The target is a universal stress protein from Chitinophagaceae, and the sequence shown may be only one of its domains.

Target sequence: MNKLIIATDLSEQRELLFNYALKLAEKMHAEVELMTIINKNIEYMPTDISMNFDDQWEARQYVANNILTQVKEQHPEVKSDVVVFIGDPKQDIINHAIESKATMIILGTHGRTGMSHTLIGSTAEYVVRHSPIPVLVVPMKNYVH

Starting binder sequence: QSIEINDEIIKMLLELVKKAKSEGASEEEAVEAAIKYLMEQGPSLEQIYDIVRMVLKRIREEQ

Predicted starting complex, target first:
Amino acid sequence: MNKLIIATDLSEQRELLFNYALKLAEKMHAEVELMTIINKNIEYMPTDISMNFDDQWEARQYVANNILTQVKEQHPEVKSDVVVFIGDPKQDIINHAIESKATMIILGTHGRTGMSHTLIGSTAEYVVRHSPIPVLVVPMKNYVH
Amino acid sequence: QSIEINDEIIKMLLELVKKAKSEGASEEEAVEAAIKYLMEQGPSLEQIYDIVRMVLKRIREEQ
């Protein structure tokens, strides 16, 4: 049975990724994991004298779960699960895909960094280079022109 | 266009969360309801992160 990992950083352009990938999953009769990994390497965000629960990790987890759950509920035609955790996107996308026996990983390019099509975000580049599982990369730039 | 973050919005969300918890919801379920409301109101994702962080802080300070 085909299982697709749709990995996202939840940037504003993620709707393009979801629309494409979930249509593909439906046509393939595939199961889906809607996944985001909150990058643990930004724990040094300047939250001077902040309380423990004032950690933006937790707020980001709540919001990520909400966004992905809404996508799941909006697409009942596809069997899907939501996966959110704090980690290293480069390693943990690949590791989770292997552990869950996924047959494909679907990523966007990177978010709003520059406007060049030749620049793939560091996470997508790493996953493409190191994944033992087929990787589909969806262009995330808005081609209105 | 973004919604201005102010004490009135934070207080309203705190009341939403408190009401949900009094009806048996976990903190996670109650915060989830507040996020759903915010997503419908149109603030940016970064604003939602900030609002949720402030709501969590206040919920836990009130014990």

Every structure, contact and change in binding described here comes from a computational model's predictions; none of it has been measured.

The first candidate carries Y49->N + R53->G, both in the binder's helix 3. It is expected to be a weaker binder than the starting design, which remains the incumbent. The model does not settle on a trustworthy arrangement for either version, so there are no contacts to compare. What can be said is chemical: asparagine lacks tyrosine's aromatic ring, and glycine gives up a whole side chain while making a helix more flexible. Either loss could contribute, and the pair cannot be separated here.

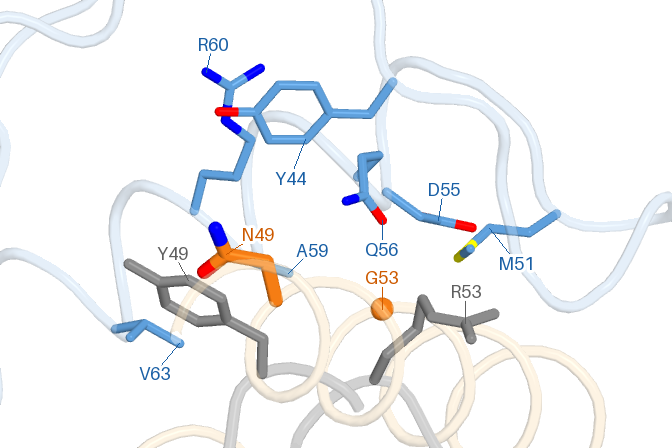
Close-up of Y49->N and R53->G, with the old side chains in gray, the new ones in orange and target residues including D55, Q56, A59, R60 and V63 in blue. Here and below, any dashes link polar atoms that lie close in one sampled model; the discussion ignores those that don't recur across predictions.

The next candidate, again built on the starting design, combines E28->K + E32->R in helix 2 with L56->A + R60->N in helix 3. It comes out behind in the prediction, and the incumbent stays. Two acidic residues become basic, a large greasy side chain shrinks to a methyl group, and an arginine loses its positive charge. With no dependable placement before or after, the model cannot say which change matters. The lost greasy bulk at L56 is one possible cost, but nothing here isolates it.

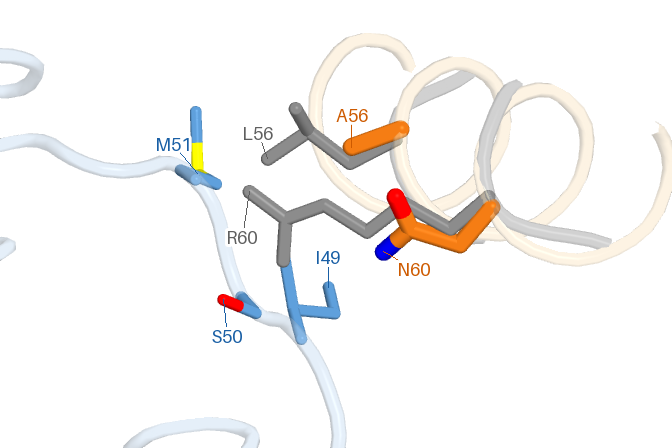
Close-up of R60->N and L56->A, with the old binder laid onto the new pose and target residues I49, S50 and M51 drawn.

Now a single substitution, L45->I, near the start of helix 3. The prediction puts it level with the incumbent, which therefore stays. Leucine and isoleucine contain the same atoms in a different branching pattern, so greasiness and volume hardly change. That similarity probably accounts for the flat result, although the model offers no reliable contacts to confirm it.

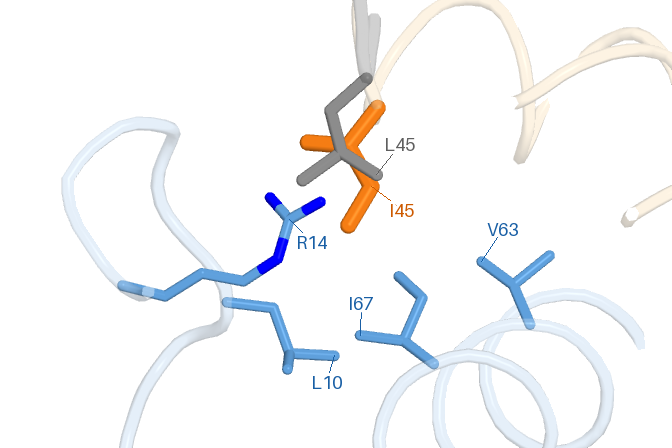
Close-up of L45->I, with target residues L10, R14, V63 and I67 drawn.

Two helix 3 positions change together in V52->F + R60->L. This candidate is a poorer predicted binder, and the starting design is still the incumbent. The first substitution puts a bulky ring where a compact valine was; the second trades a positive charge for a greasy side chain. Excess size at 52 or the missing charge at 60 might each do harm. The contacts are again unresolved, so the blame stays shared.

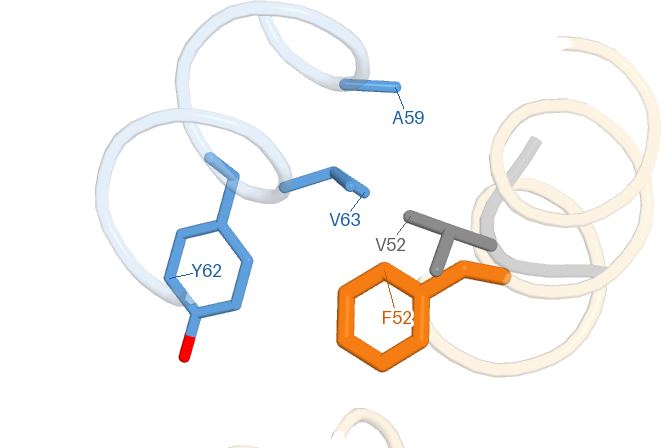
Close-up of V52->F and R60->L, with target residues A59, Y62 and V63 drawn.

The next candidate makes one substitution, R53->A, in the middle of helix 3. It is expected to be a stronger binder and becomes the incumbent. The arginine had no dependable placement, whereas the model now sets A53 within light reach of the target's Q56 and A59. A short, uncharged side chain may let the helix sit closer to small A59 than a long, charged one would. Alanine also suits a helix better than the glycine tried earlier at this position.

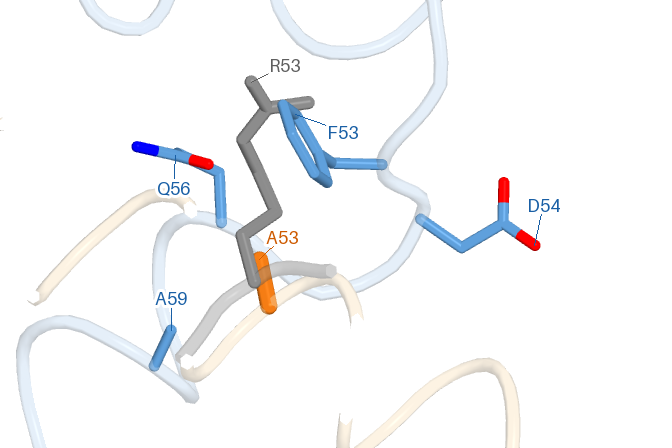
Close-up of R53->A, with target residues F53, D54, Q56 and A59 drawn.

From this design, I35->N + K57->E alters one residue in helix 2 and one in helix 3. The candidate is expected to be a much weaker binder, so the incumbent holds. In the incumbent, I35 nestles against the target's Y62, V63 and N66, while K57 makes only light contact with the target's N52. After the substitutions, the model loses confidence in both placements. The likeliest cost is a polar asparagine replacing a greasy side chain beside Y62 and V63, but the reversed charge at 57 may share in it.

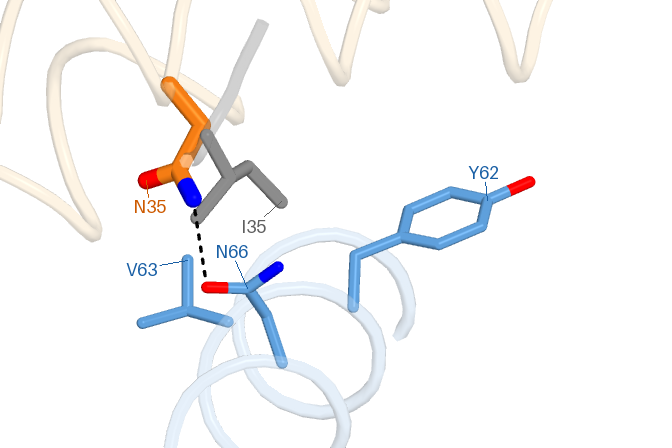
Close-up of I35->N, with target residues Y62, V63 and N66 drawn.

M54->Q, in helix 3, is tried alone. The prediction shows no real difference, and the incumbent is kept. M54 has no lasting contact with the target; Q54 rests against the target's M51. Methionine and glutamine are both long and flexible, which may be why the swap matters so little. One added contact need not translate into a predicted gain.

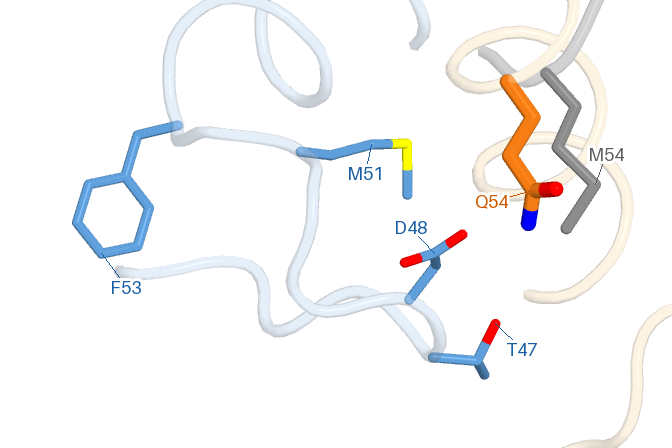
Close-up of M54->Q, with target residues T47, D48, M51 and F53 drawn.

V52->A + A53->S changes two neighbors in helix 3. The candidate comes out behind in the prediction and is not carried forward. In the incumbent, V52 sits against the target's A59 and V63, and A53 lightly touches Q56 and A59. Neither replacement is placed with confidence. Alanine offers less greasy surface than valine, a plausible reason for the loss. Set beside the earlier candidate with phenylalanine at 52, this hints that valine's middling size suits the spot, though both tests involved a second substitution.

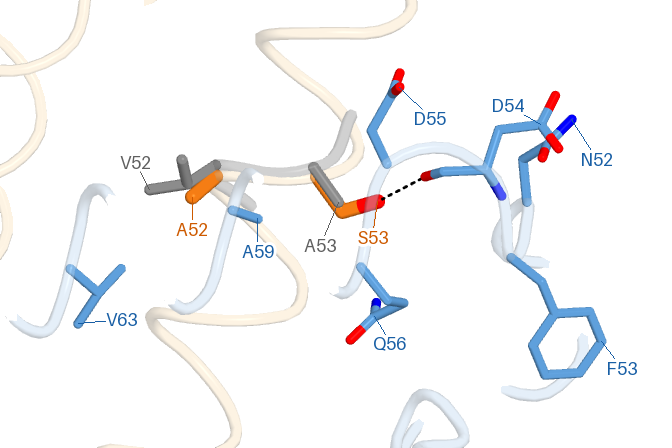
Close-up of A53->S and V52->A, with target residues including D55, Q56, A59 and V63 drawn.

At the start of helix 2, E28->F swaps an acid for an aromatic ring. It is about as good a predicted binder as the incumbent, which stays in place. Both E28 and F28 lie against the target's Y62. Elsewhere, the binder's E27 picks up a hydrogen bond to Y62, and A53 comes to rest against D55. An extra ring beside a tyrosine sounds attractive, yet neither it nor the added contacts bring a predicted improvement. The contacts do not explain why.

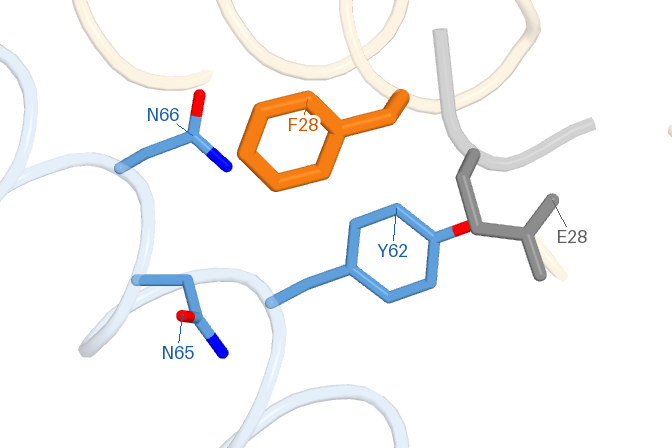
Close-up of E28->F, with target residues Y62, N65 and N66 drawn.

E28->A + I48->Q pairs a position in helix 2 with one in helix 3. This candidate comes out ahead in the prediction and is the new incumbent. The local contacts barely change: position 28 still meets the target's Y62, and position 48 still meets V63. The binder's M39 additionally comes to lie against the target's N66. Removing a charge at 28 may help, but the credit cannot be divided between the two substitutions.

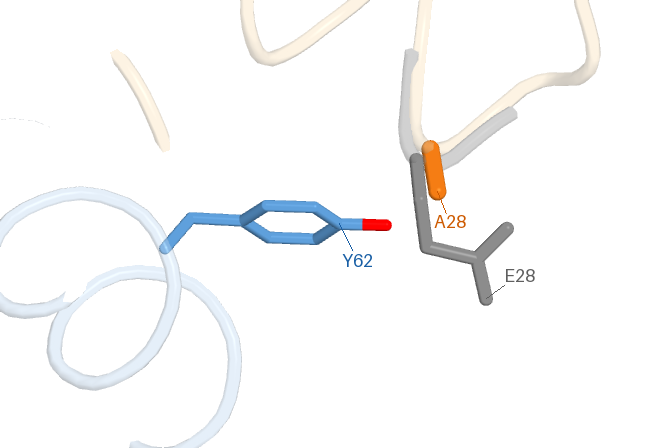
Close-up of E28->A, with target residue Y62 drawn.

With A28 now in place, A28->G + K36->Y alters two helix 2 positions. The result is a poorer predicted binder, and the incumbent remains. G28 keeps only a faint contact with the target's Y62, where alanine sat firmly. At 36, the lysine lightly touches N66 and E73, while the tyrosine lies against Q70. So one contact weakens as another forms. Glycine's tendency to loosen a helix may be part of the problem, but the tyrosine could equally be involved.

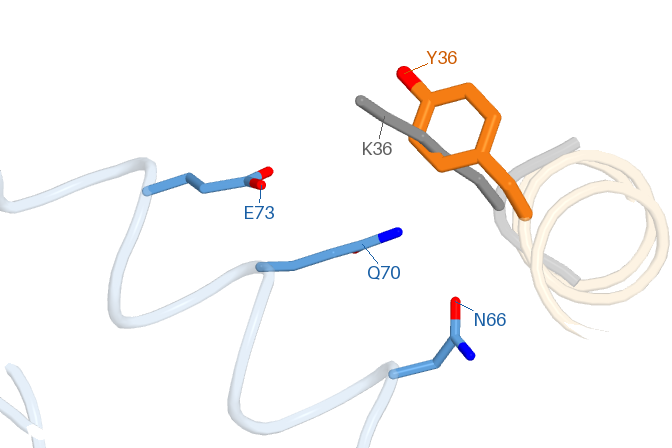
Close-up of K36->Y, with target residues N66, Q70 and E73 drawn.

Position 28 is next tested by itself with A28->I. The candidate is expected to be a far weaker binder, and the incumbent stays. Alanine's contact with the target's Y62 is gone, because the model no longer finds a dependable placement. It is tempting to blame size, but phenylalanine, which is larger, was tolerated here in an earlier version of the design. The contacts leave this large drop unexplained.

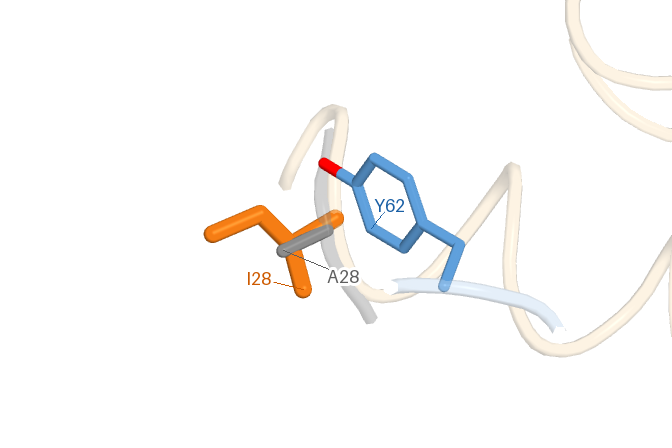
Close-up of A28->I, with target residue Y62 drawn.

Y49->Q removes the aromatic ring from the middle of helix 3. Taken alone, it makes a much poorer predicted binder, so the incumbent is unchanged. Y49 lies across the target's R60 and V63. Q49 stays against both and even gains a hydrogen bond to R60; the binder's M54 also reaches M51, while M39 loses its contact with N66. The likely lesson is that a hydrogen bond does not replace the broad ring. The earlier Y49->N candidate agrees, although it carried a second substitution.

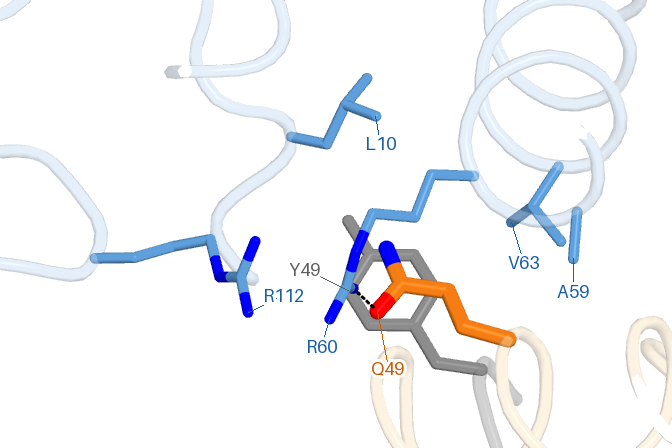
Close-up of Y49->Q, with target residues L10, A59, R60, V63 and R112 drawn.

In helix 2, E32->N is made alone. It is expected to be a stronger binder and replaces the incumbent. E32 lies against the target's Y62, and its backbone makes a hydrogen bond to N66. With asparagine, the backbone bond persists but the contact with Y62 disappears. The contact list therefore shrinks as the prediction improves, and it does not explain the gain. Losing a negative charge is one possible factor.

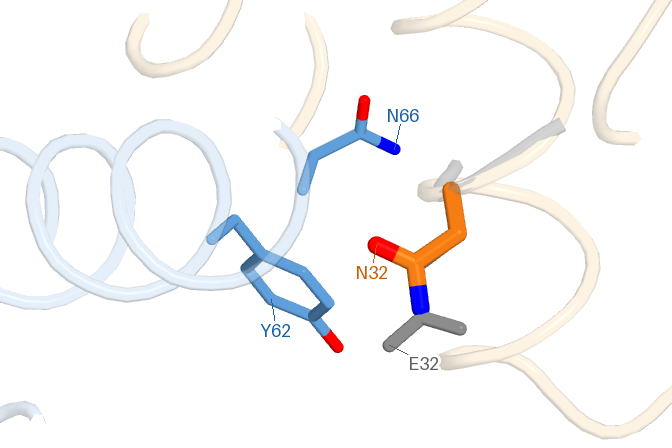
Close-up of E32->N, with target residues Y62 and N66 drawn.

K36->N + D50->Q replaces a charged residue in helix 2 and another in helix 3. The candidate is a better predicted binder and becomes the incumbent. K36 only brushes the target's N66, Q70 and E73; N36 makes a hydrogen bond to N66. D50's light contact with Q56 gives way to no lasting contact for Q50, and M39 no longer rests against Q70. The new polar pairing at 36 is the most visible gain, and asparagine plausibly suits another asparagine. Still, D50->Q came with it and may contribute.

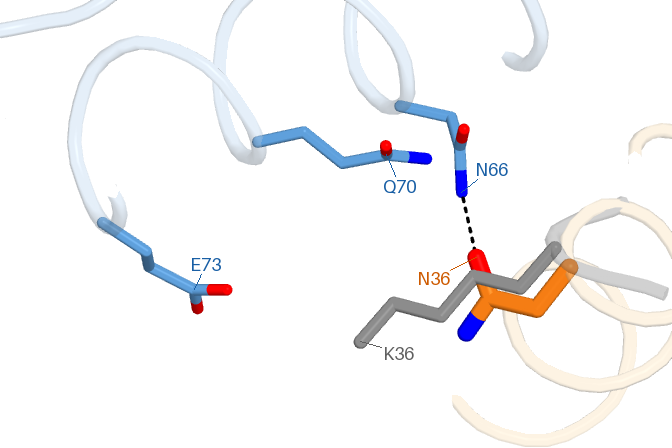
Close-up of K36->N, with target residues N66, Q70 and E73 drawn.

Four substitutions arrive together: E27->Q + M39->Q in helix 2, and L45->V + E46->A in helix 3. The candidate comes out ahead in the prediction and takes over as the incumbent. E27 had its negative charge near that of the target's E58; Q27 touches E58 and Y62 lightly without that clash. M39's loose contacts become hydrogen bonds from Q39 to N66 and Q70. V45 sits against I67, where L45 had met L10. There are costs too: E46 gives up a salt bridge with the target's R60, and A28 loses its contact with Y62. Meanwhile the binder's own R60 moves its salt bridge from the target's E58 to D55. Relief of like charges and better polar matching may outweigh the losses, but no single substitution can claim the gain.

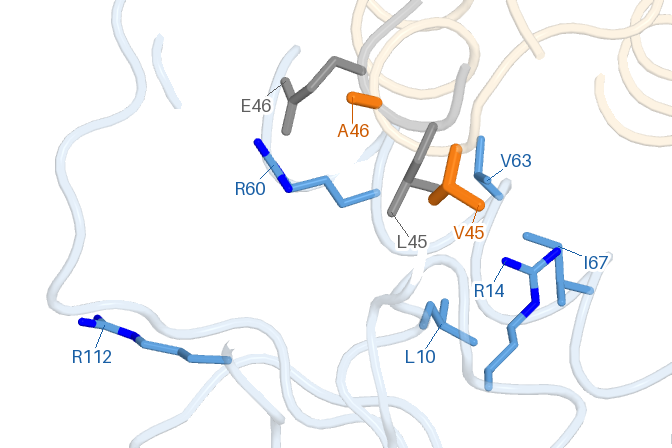
Close-up of L45->V and E46->A, with target residues including L10, R14, R60, V63 and I67 drawn.

Another four-part candidate combines N32->Q + I35->V + N36->M in helix 2 with Q50->E in helix 3. It is expected to be a weaker binder, and the incumbent is retained. N32 and N36 each have a hydrogen bond to the target's N66; Q32 and M36 make only passing contact there. V35 keeps I35's neighbors, Y62, V63 and N66, with a slightly smaller side chain. Position 50 lightly touches T47 either way, and V45 loses its contact with I67. The missing hydrogen bonds are a reasonable suspect, though the four changes cannot be pulled apart.

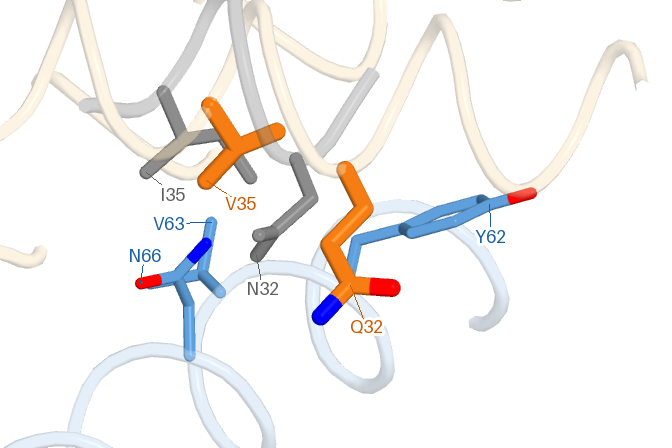
Close-up of I35->V and N32->Q, with target residues Y62, V63 and N66 drawn.

The overall best is the candidate that brought in E27->Q + M39->Q + L45->V + E46->A on top of the earlier accepted substitutions. It is expected to be a far stronger binder than the starting design, and its modelled interface is a confident one.

Final binder sequence: QSIEINDEIIKMLLELVKKAKSEGASQAEAVNAAINYLQEQGPSVAQQYQIVAMVLKRIREEQ

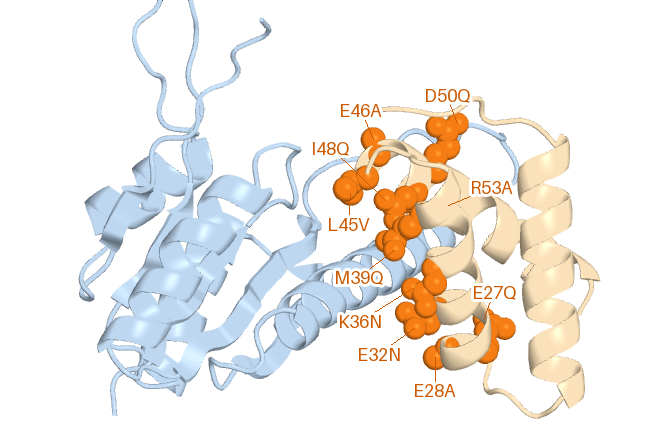
The whole final complex, with the target in pale blue, the binder in pale orange and the side chains that differ from the start shown as orange spheres.

Taken together, the predictions favor a binder that lays helices 2 and 3 against the target's helical surface, with a greasy center and matched polar groups beside it. At the center, I35 meets Y62 and V63, V52 meets A59 and V63, and Y49 covers R60 and V63. Position 49 has the clearest evidence: keep the aromatic ring, since glutamine alone is predicted to cost a great deal. Keep 35 greasy and 52 medium-sized, with the caution that their tests always included other substitutions. L56, set against E58, A59 and Y62, also looks worth keeping greasy, on similarly shared evidence. Position 45 is more forgiving: leucine and isoleucine come out level, and valine appears in the best design.

Toward the target's N66 and Q70, the predictions favor short or medium polar side chains: N32, N36 and Q39, all of which form hydrogen bonds in the final model. Only E32->N was favored on its own; the others improved in company. At 53, a small alanine is preferred to arginine. At 28, alanine serves well and isoleucine is sharply disfavored, but the tolerated phenylalanine warns against a simple size rule.

Charge needs placing with care. An acid at 27 sits close to the target's E58, so a neutral residue looks safer, while the binder's R60 is worth keeping for its salt bridge with D55. Avoid polar replacements in the greasy center, and avoid glycine within these helices, though both glycine tests included a second change. Finally, do not judge a substitution by counting contacts: some here add contacts without a predicted gain, and E32->N loses one yet is predicted to bind better.